# Substitutions in a minibinder against a universal stress protein

The target was a universal stress protein from Cytophagales.

Target sequence: MSSQKTLVFPFSIENSYFESYAWAVELALRINARLLLFTTASSADVSQQVYHSLLAAHGYYLQHHPASAQRDLSAFREPLIASGDMVVELISFLRTHPTDVLILDASFTSRHAVKIQQIVRESAGAIVLPADGPEIPAATTDHFYDLLRRARLYKLPNNFFSSLARDRSAFNYLRKFFQQKAG

Starting minibinder: MSDDELGDKYNRGLTKEDRRRFRAIMRAQYLYVRQGGGDPEKFNRFLERLLSMSLSELEKLFKEMERRSQ

Predicted starting complex, target first:
Amino acid sequence: MSSQKTLVFPFSIENSYFESYAWAVELALRINARLLLFTTASSADVSQQVYHSLLAAHGYYLQHHPASAQRDLSAFREPLIASGDMVVELISFLRTHPTDVLILDASFTSRHAVKIQQIVRESAGAIVLPADGPEIPAATTDHFYDLLRRARLYKLPNNFFSSLARDRSAFNYLRKFFQQKAG
Amino acid sequence: MSDDELGDKYNRGLTKEDRRRFRAIMRAQYLYVRQGGGDPEKFNRFLERLLSMSLSELEKLFKEMERRSQ
């Protein structure tokens, strides 16, 4: 039995992140991982907006995953809010807090494309969620989680993101690759 | 570092009371859905209500909700 994995999900309230948030939370619950929610805010007022937005995002998750609400309350954590530039603060965080997997949505990889390889280098692995986002039925969501669980996420290569960022359908290739990862 | 220690470091100007409010509202949302309150319109009204409540009111509410779920 490996030790508990640490997942980091950077988000911005300026983007549509609710589906990616719900996916990250569900993955963390299914693999019994520690999920850290990372963002930045320019002021205390923006930090309040982060809290309110995240409460709405969590409500969205509960509405779409009501079976998960029958589980332990301890699965969820408050956001980590830094005061500087997202890329600078995220890299600083990753360098001082070992991270097994970064979960990056398409808006993040698009917004920070120039720095994405530098960011990914700071974790043992990373997952990039598809740009068309999941309006995914619960059964399909379970399928993605099962694929990721079987792929042993901690072995994903750091250059993995470069391939995914260029190809919106690359998530399907990833799923197939994980199913064949026995070699 | 514990989640509490990380939260103390990465809070960008929020008070400990703000953070306690957040956790209380999260717990109330969870209990609401667990008790069969998954209707989206009723859920959204419940969230709006929670956002207007004091920390003391929230703590009383979730204790009552926990009692009902026993």

All structures and binding effects here were computed from modelled interfaces, not measured.

## 1. F22T

F22, in the binder's second helix, lay against target Y51, L54, L55, F76, E78 and P79. The F22T mutant was dropped, as it was predicted to bind worse than the starting design. Threonine reached only Y51, and binder L6 also lost touch with target L36 and L80. A small, polar side chain probably could not fill the largely hydrophobic space that the ring had occupied.

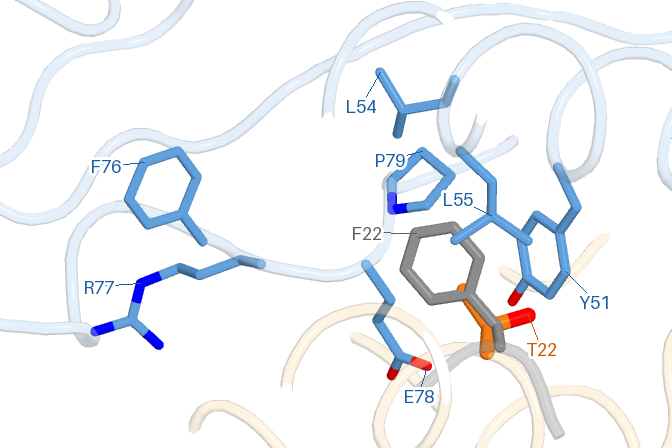
F22T beside target Y51, L54, L55 and F76–P79, with the old side chain in gray, the new one in orange and target residues in blue. Only one of the repeated predictions is pictured each time, with dashes for its possible hydrogen bonds; some don't hold up in repeat predictions, and the text doesn't count them.

## 2. D18N

Early in the same helix, binder D18 hydrogen-bonded to target Q48. Placed in the working design, still the starting sequence, D18N shifted predicted binding unfavorably. The bond to Q48 disappeared, and the new residue's backbone bonded to target Y51. Asparagine is nearly the same shape as aspartate, so the charged carboxylate may have mattered.

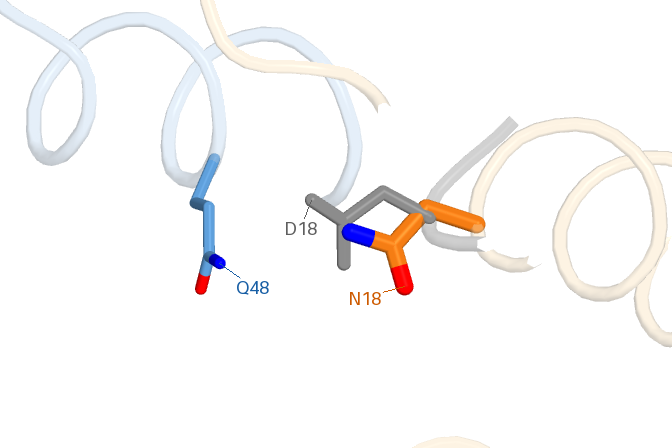
D18N with target Q48.

## 3. D18L

This substitution put a hydrophobic side chain in place of the same aspartate, the partner of target Q48. Following D18L, the binder was expected to hold the target less tightly, so D18 stayed. Leucine only grazed target Q48 and Y51. Binder L14 also lost Q48, although binder L47 gained target A56. The mutant apparently gave up a polar interaction for little burial in return.

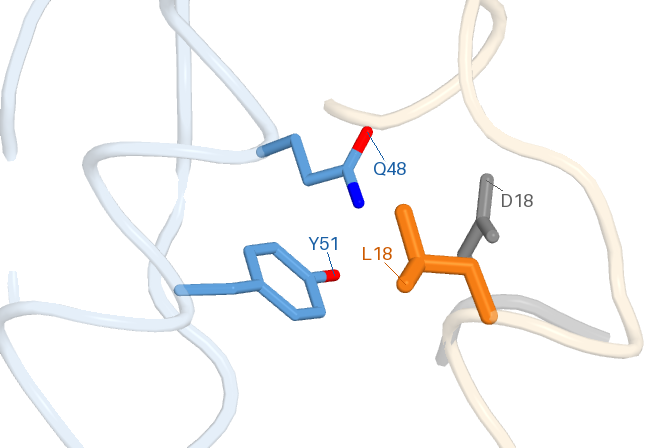
D18L near target Q48 and Y51.

## 4. G38R

G38, in the loop after the binder's second helix, had no consistent contact with the target. When its binding was modelled, the G38R mutant bound more strongly than the working design and took its place. Arginine rested against target P66. No salt bridge appeared, so the benefit plausibly came from a long side chain reaching surface that glycine could not.

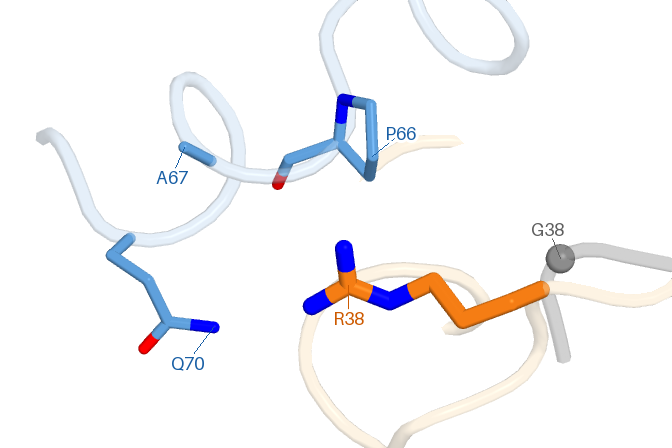
G38R with target P66, A67 and Q70.

## 5. D3N

In the binder's first helix, D3 formed salt bridges with target R34 and R77 and also leaned on R77. The model estimated that D3N boosted binding, and the working design became D3N/G38R.

Asparagine hydrogen-bonded to R34 and stayed against R77, while binder D4 took over the salt bridge to R77 and binder M1 met target H97. On the other side of the ledger, binder R19 came near the like-charged R77, and binder Y10 lost its packing against target I81. With a neighboring acid available, a neutral hydrogen-bonding residue may have let the N-terminus settle more comfortably.

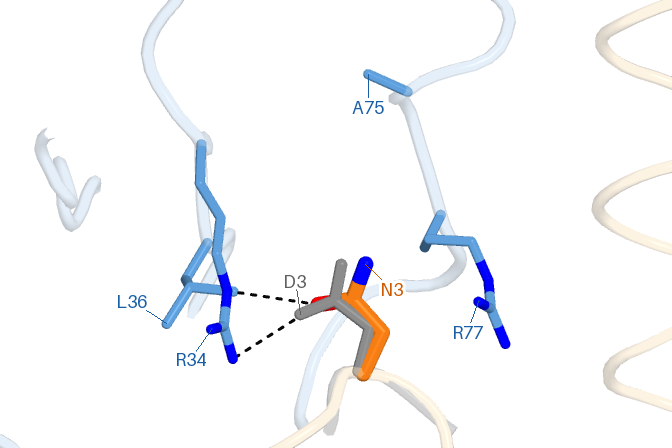
D3N among target R34, L36, A75 and R77.

## 6. M26F

Binder M26, a helical turn beyond F22, touched target L55, H58 and F76. Following M26F, the complex showed severely impaired binding in the prediction, and methionine was retained. Phenylalanine kept H58 and F76 but lost L55, and the new contacts of binder M1 and D4 vanished. A flexible chain likely fitted this spot in a way that a rigid, bulkier ring could not.

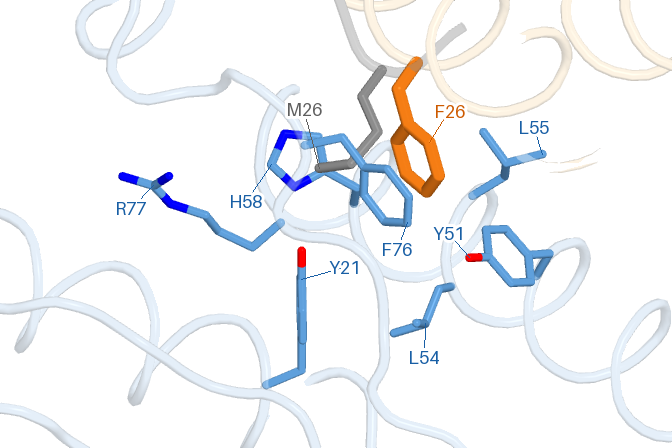
M26F with target residues including L55, H58 and F76.

## 7. G13Q

G13, in the loop between the binder's first two helices, only brushed target A44. The G13Q mutant was discarded, with far worse predicted binding.

Glutamine hydrogen-bonded to the backbone of target A41, S43 and A44 and lay against the latter two. Binder N11 gained contacts too, but the backbone pairing of binder Y10 with target I81 was lost, as were contacts at M1 and D4. Glycine may have allowed a loop shape that was worth more than the added bonds.

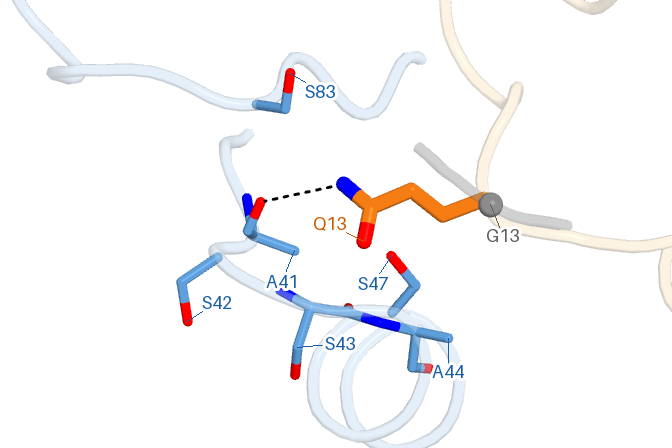
G13Q beside target A41–A44, S47 and S83.

## 8. L14A

Next along that loop, binder L14 nestled against target S47, Q48 and Y51. In the working design, L14A shifted computed binding sharply for the worse and was not kept. Of those partners, alanine held only Y51. Leucine's bulk probably anchored the loop to the target helix, a job too large for a methyl group.

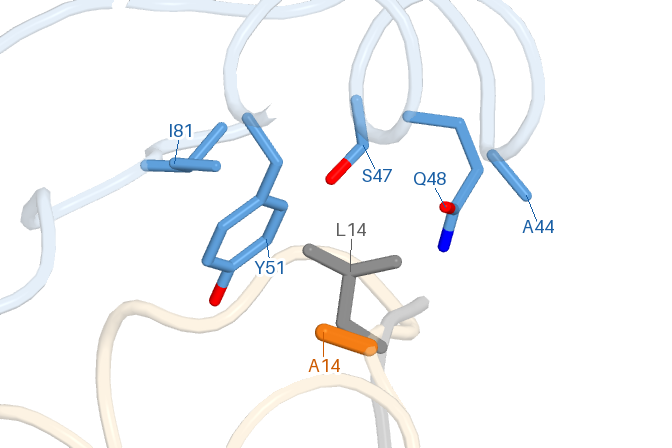
L14A with target A44, S47, Q48, Y51 and I81.

## 9. Q29R

From the binder's second helix, Q29 hydrogen-bonded to the backbone of target L55. With Q29R, the binder was expected to bind much less tightly, so glutamine remained. Arginine bonded to and rested on target H58 instead, and binder F22 lost target L54. Glutamine seemed to have the length needed for the backbone bond, which the new interaction apparently did not make up for.

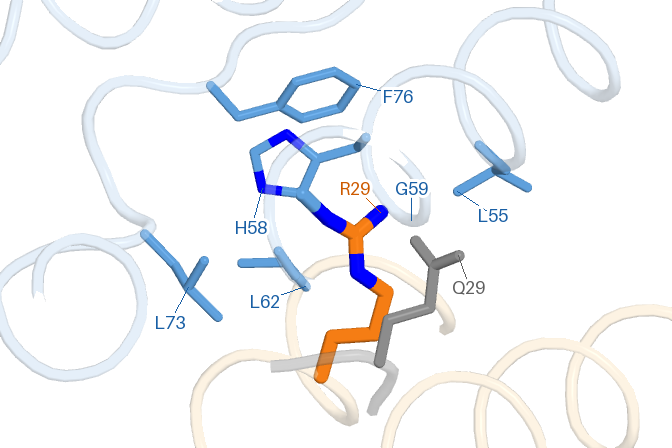
Q29R near target residues including L55, H58, G59 and L62.

## 10. D18M

In the D3N/G38R working design, binder D18 made only glancing contact with target Q48 and Y51. Assessed for binding, the D18M mutant was predicted to be far weaker and was set aside. Methionine skimmed Q48, and binder R19 stopped packing against target E78. These small changes did not explain so large a loss.

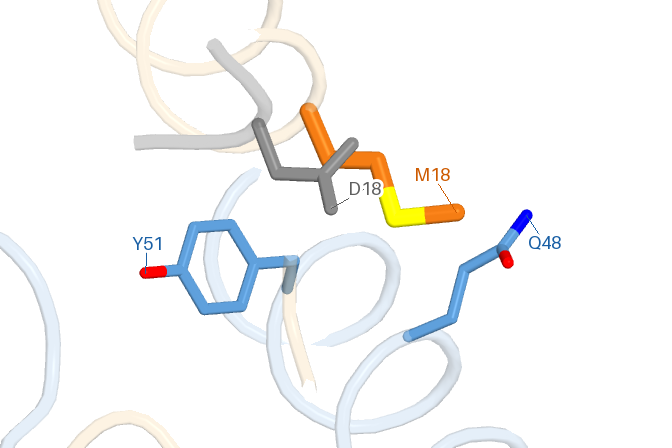
D18M beside target Q48 and Y51.

## 11. F22Y

This substitution added a hydroxyl to binder F22, which now sat among target Y51, L54, L55, R77, E78 and P79. The model estimated that F22Y greatly diminished binding, and the working design stood. Tyrosine retained only Y51 and L55. The pocket probably offered neither room nor a partner for the hydroxyl, keeping the ring from seating fully.

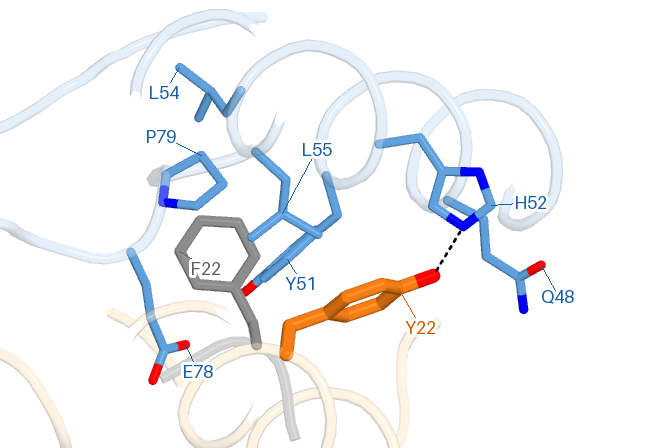
F22Y among target residues including Y51, L54, L55, E78 and P79.

## 12. F22E

Here an acid replaced the binder ring lodged between the target's Y51–L55 helical stretch and its R77–P79 loop. Following F22E, the modelled complex showed badly impaired binding, and the mutant was dropped. The binder shifted position, with glutamate touching target Q48 and Y51 and hydrogen-bonding to H52. Binder Y10 lost its backbone pairing with target I81. The cost of burying a charge likely drove the rearrangement.

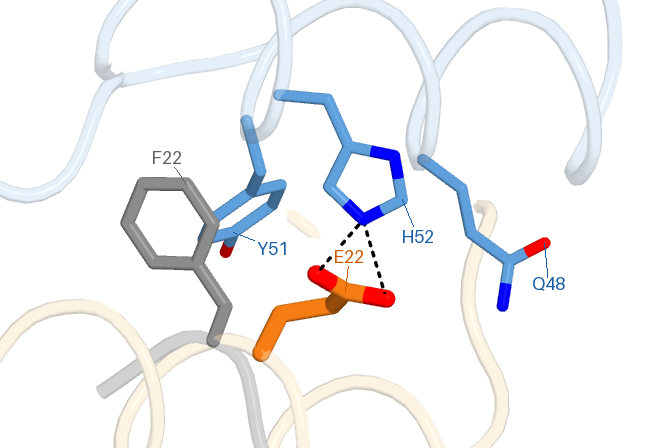
F22E with target Q48, Y51 and H52, the old binder superimposed on the new pose.

## 13. F22K

Lysine brought a positive charge to the same binder position, where phenylalanine bridged the target's helix and loop. The F22K mutant was rejected, being predicted to bind far worse. Lysine hydrogen-bonded to target Q48 and kept only Y51 of the ring's partners. Together with threonine, tyrosine and glutamate, this suggested a pocket suited to a large, fully nonpolar side chain.

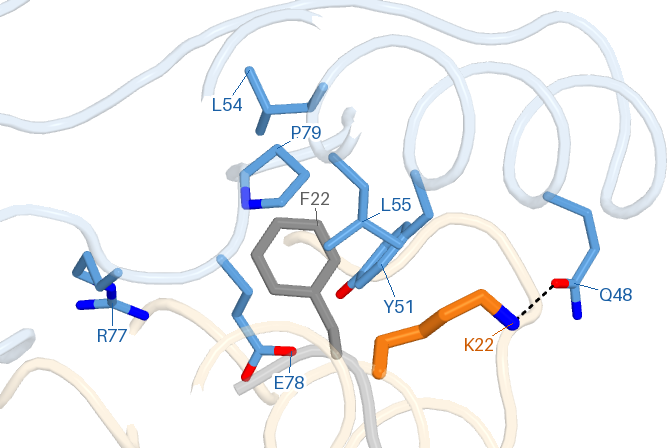
F22K beside target Q48, Y51, L54, L55 and R77–P79.

## 14. D18E

This substitution kept the charge of binder D18, which lightly touched target Q48 and Y51, and lengthened it by a methylene. Introduced into the working design, D18E moved predicted binding steeply downward and was left out.

Glutamate did hydrogen-bond to Q48, and binder Y30 bonded to the backbone of target R71, but contacts at binder M1 and D4 were lost. Neither the charge nor a bond to Q48 was therefore enough. Aspartate's short reach and charge together may have steadied the start of the helix, though the contacts did not establish this.

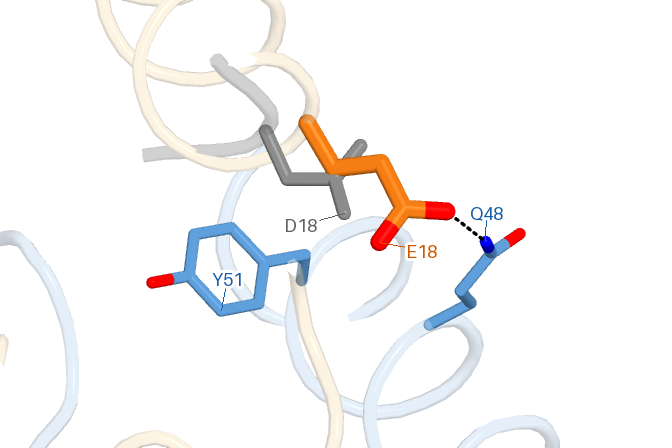
D18E with target Q48 and Y51.

## 15. F62I

F62, in the binder's fourth helix, made no lasting contact with the target. Following F62I, the binder was expected to bind more tightly, and the substitution joined the working design. Isoleucine had no regular target partner either, so the contacts did not explain the gain. An indirect effect through the packing of the binder's own helices was one possibility.

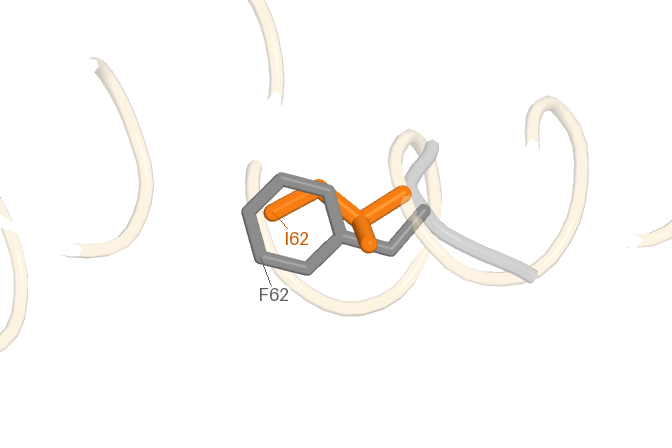
F62I, with no target residue close enough to be drawn.

## 16. R12K

Binder loop residue R12 hydrogen-bonded to the backbone of target A41 and S42 and lay along A41, S43, I81 and S83. Its own backbone bonded to target S47 and I81. When binding was computed, the R12K mutant bound about as strongly as the working design, which kept arginine.

Lysine preserved the packing and the bonds to S47 and I81, trading those to A41 and S42 for one to S83. Binder D18 regained its bond to target Q48, while binder L6 lost target F93. Either long, basic side chain seemed able to serve here.

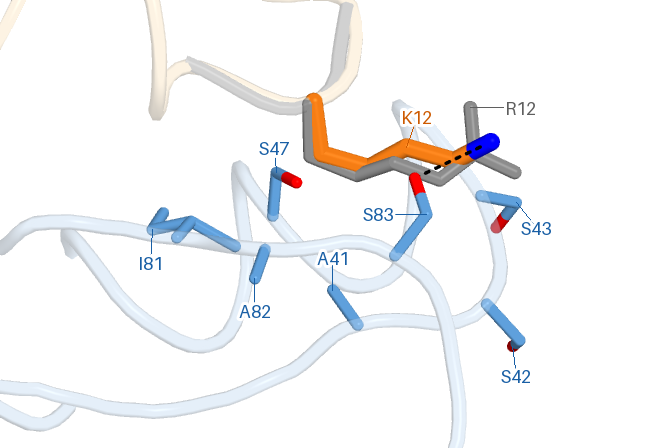
R12K among target A41–S43, S47 and I81–S83.

## The final design and what the target wants

The best design was D3N/G38R/F62I, predicted to bind far better than the start, with a confidently modelled interface.

Final sequence: MSNDELGDKYNRGLTKEDRRRFRAIMRAQYLYVRQGGRDPEKFNRFLERLLSMSLSELEKLIKEMERRSQ

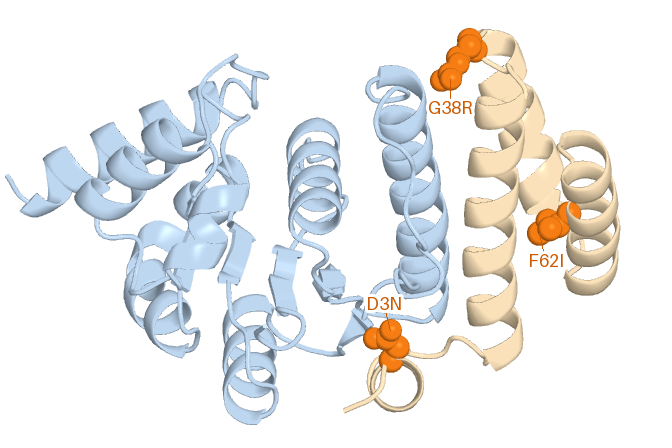
The final complex, with the target in pale blue, the binder in pale orange and the D3N/G38R/F62I side chains as orange spheres.

The predictions favored a hydrophobic center on the binder's second helix: phenylalanine at 22, between the target's Y51–L55 stretch and R77–P79 loop, and flexible methionine at 26, against target L55, H58 and F76. Flanking these, they preferred aspartate at 18 and a glutamine at 29 that reached the target backbone.

The binder's first loop supplied another anchor, with Y10, N11 and R12 bonding to the backbone of target I81. It did best with arginine or lysine at 12, glycine at 13 and leucine at 14. The predicted gains lay outside these anchors, with neutral asparagine at 3, a long arginine at 38 reaching target P66, and isoleucine at 62.

The predictions argued against polar or charged groups at binder position 22, a rigid ring at 26, arginine at 29, trimming L14, and replacing G13 or D18. Several of those substitutions made new hydrogen bonds and still lost, so preserving the existing fit counted for more than adding polar contacts.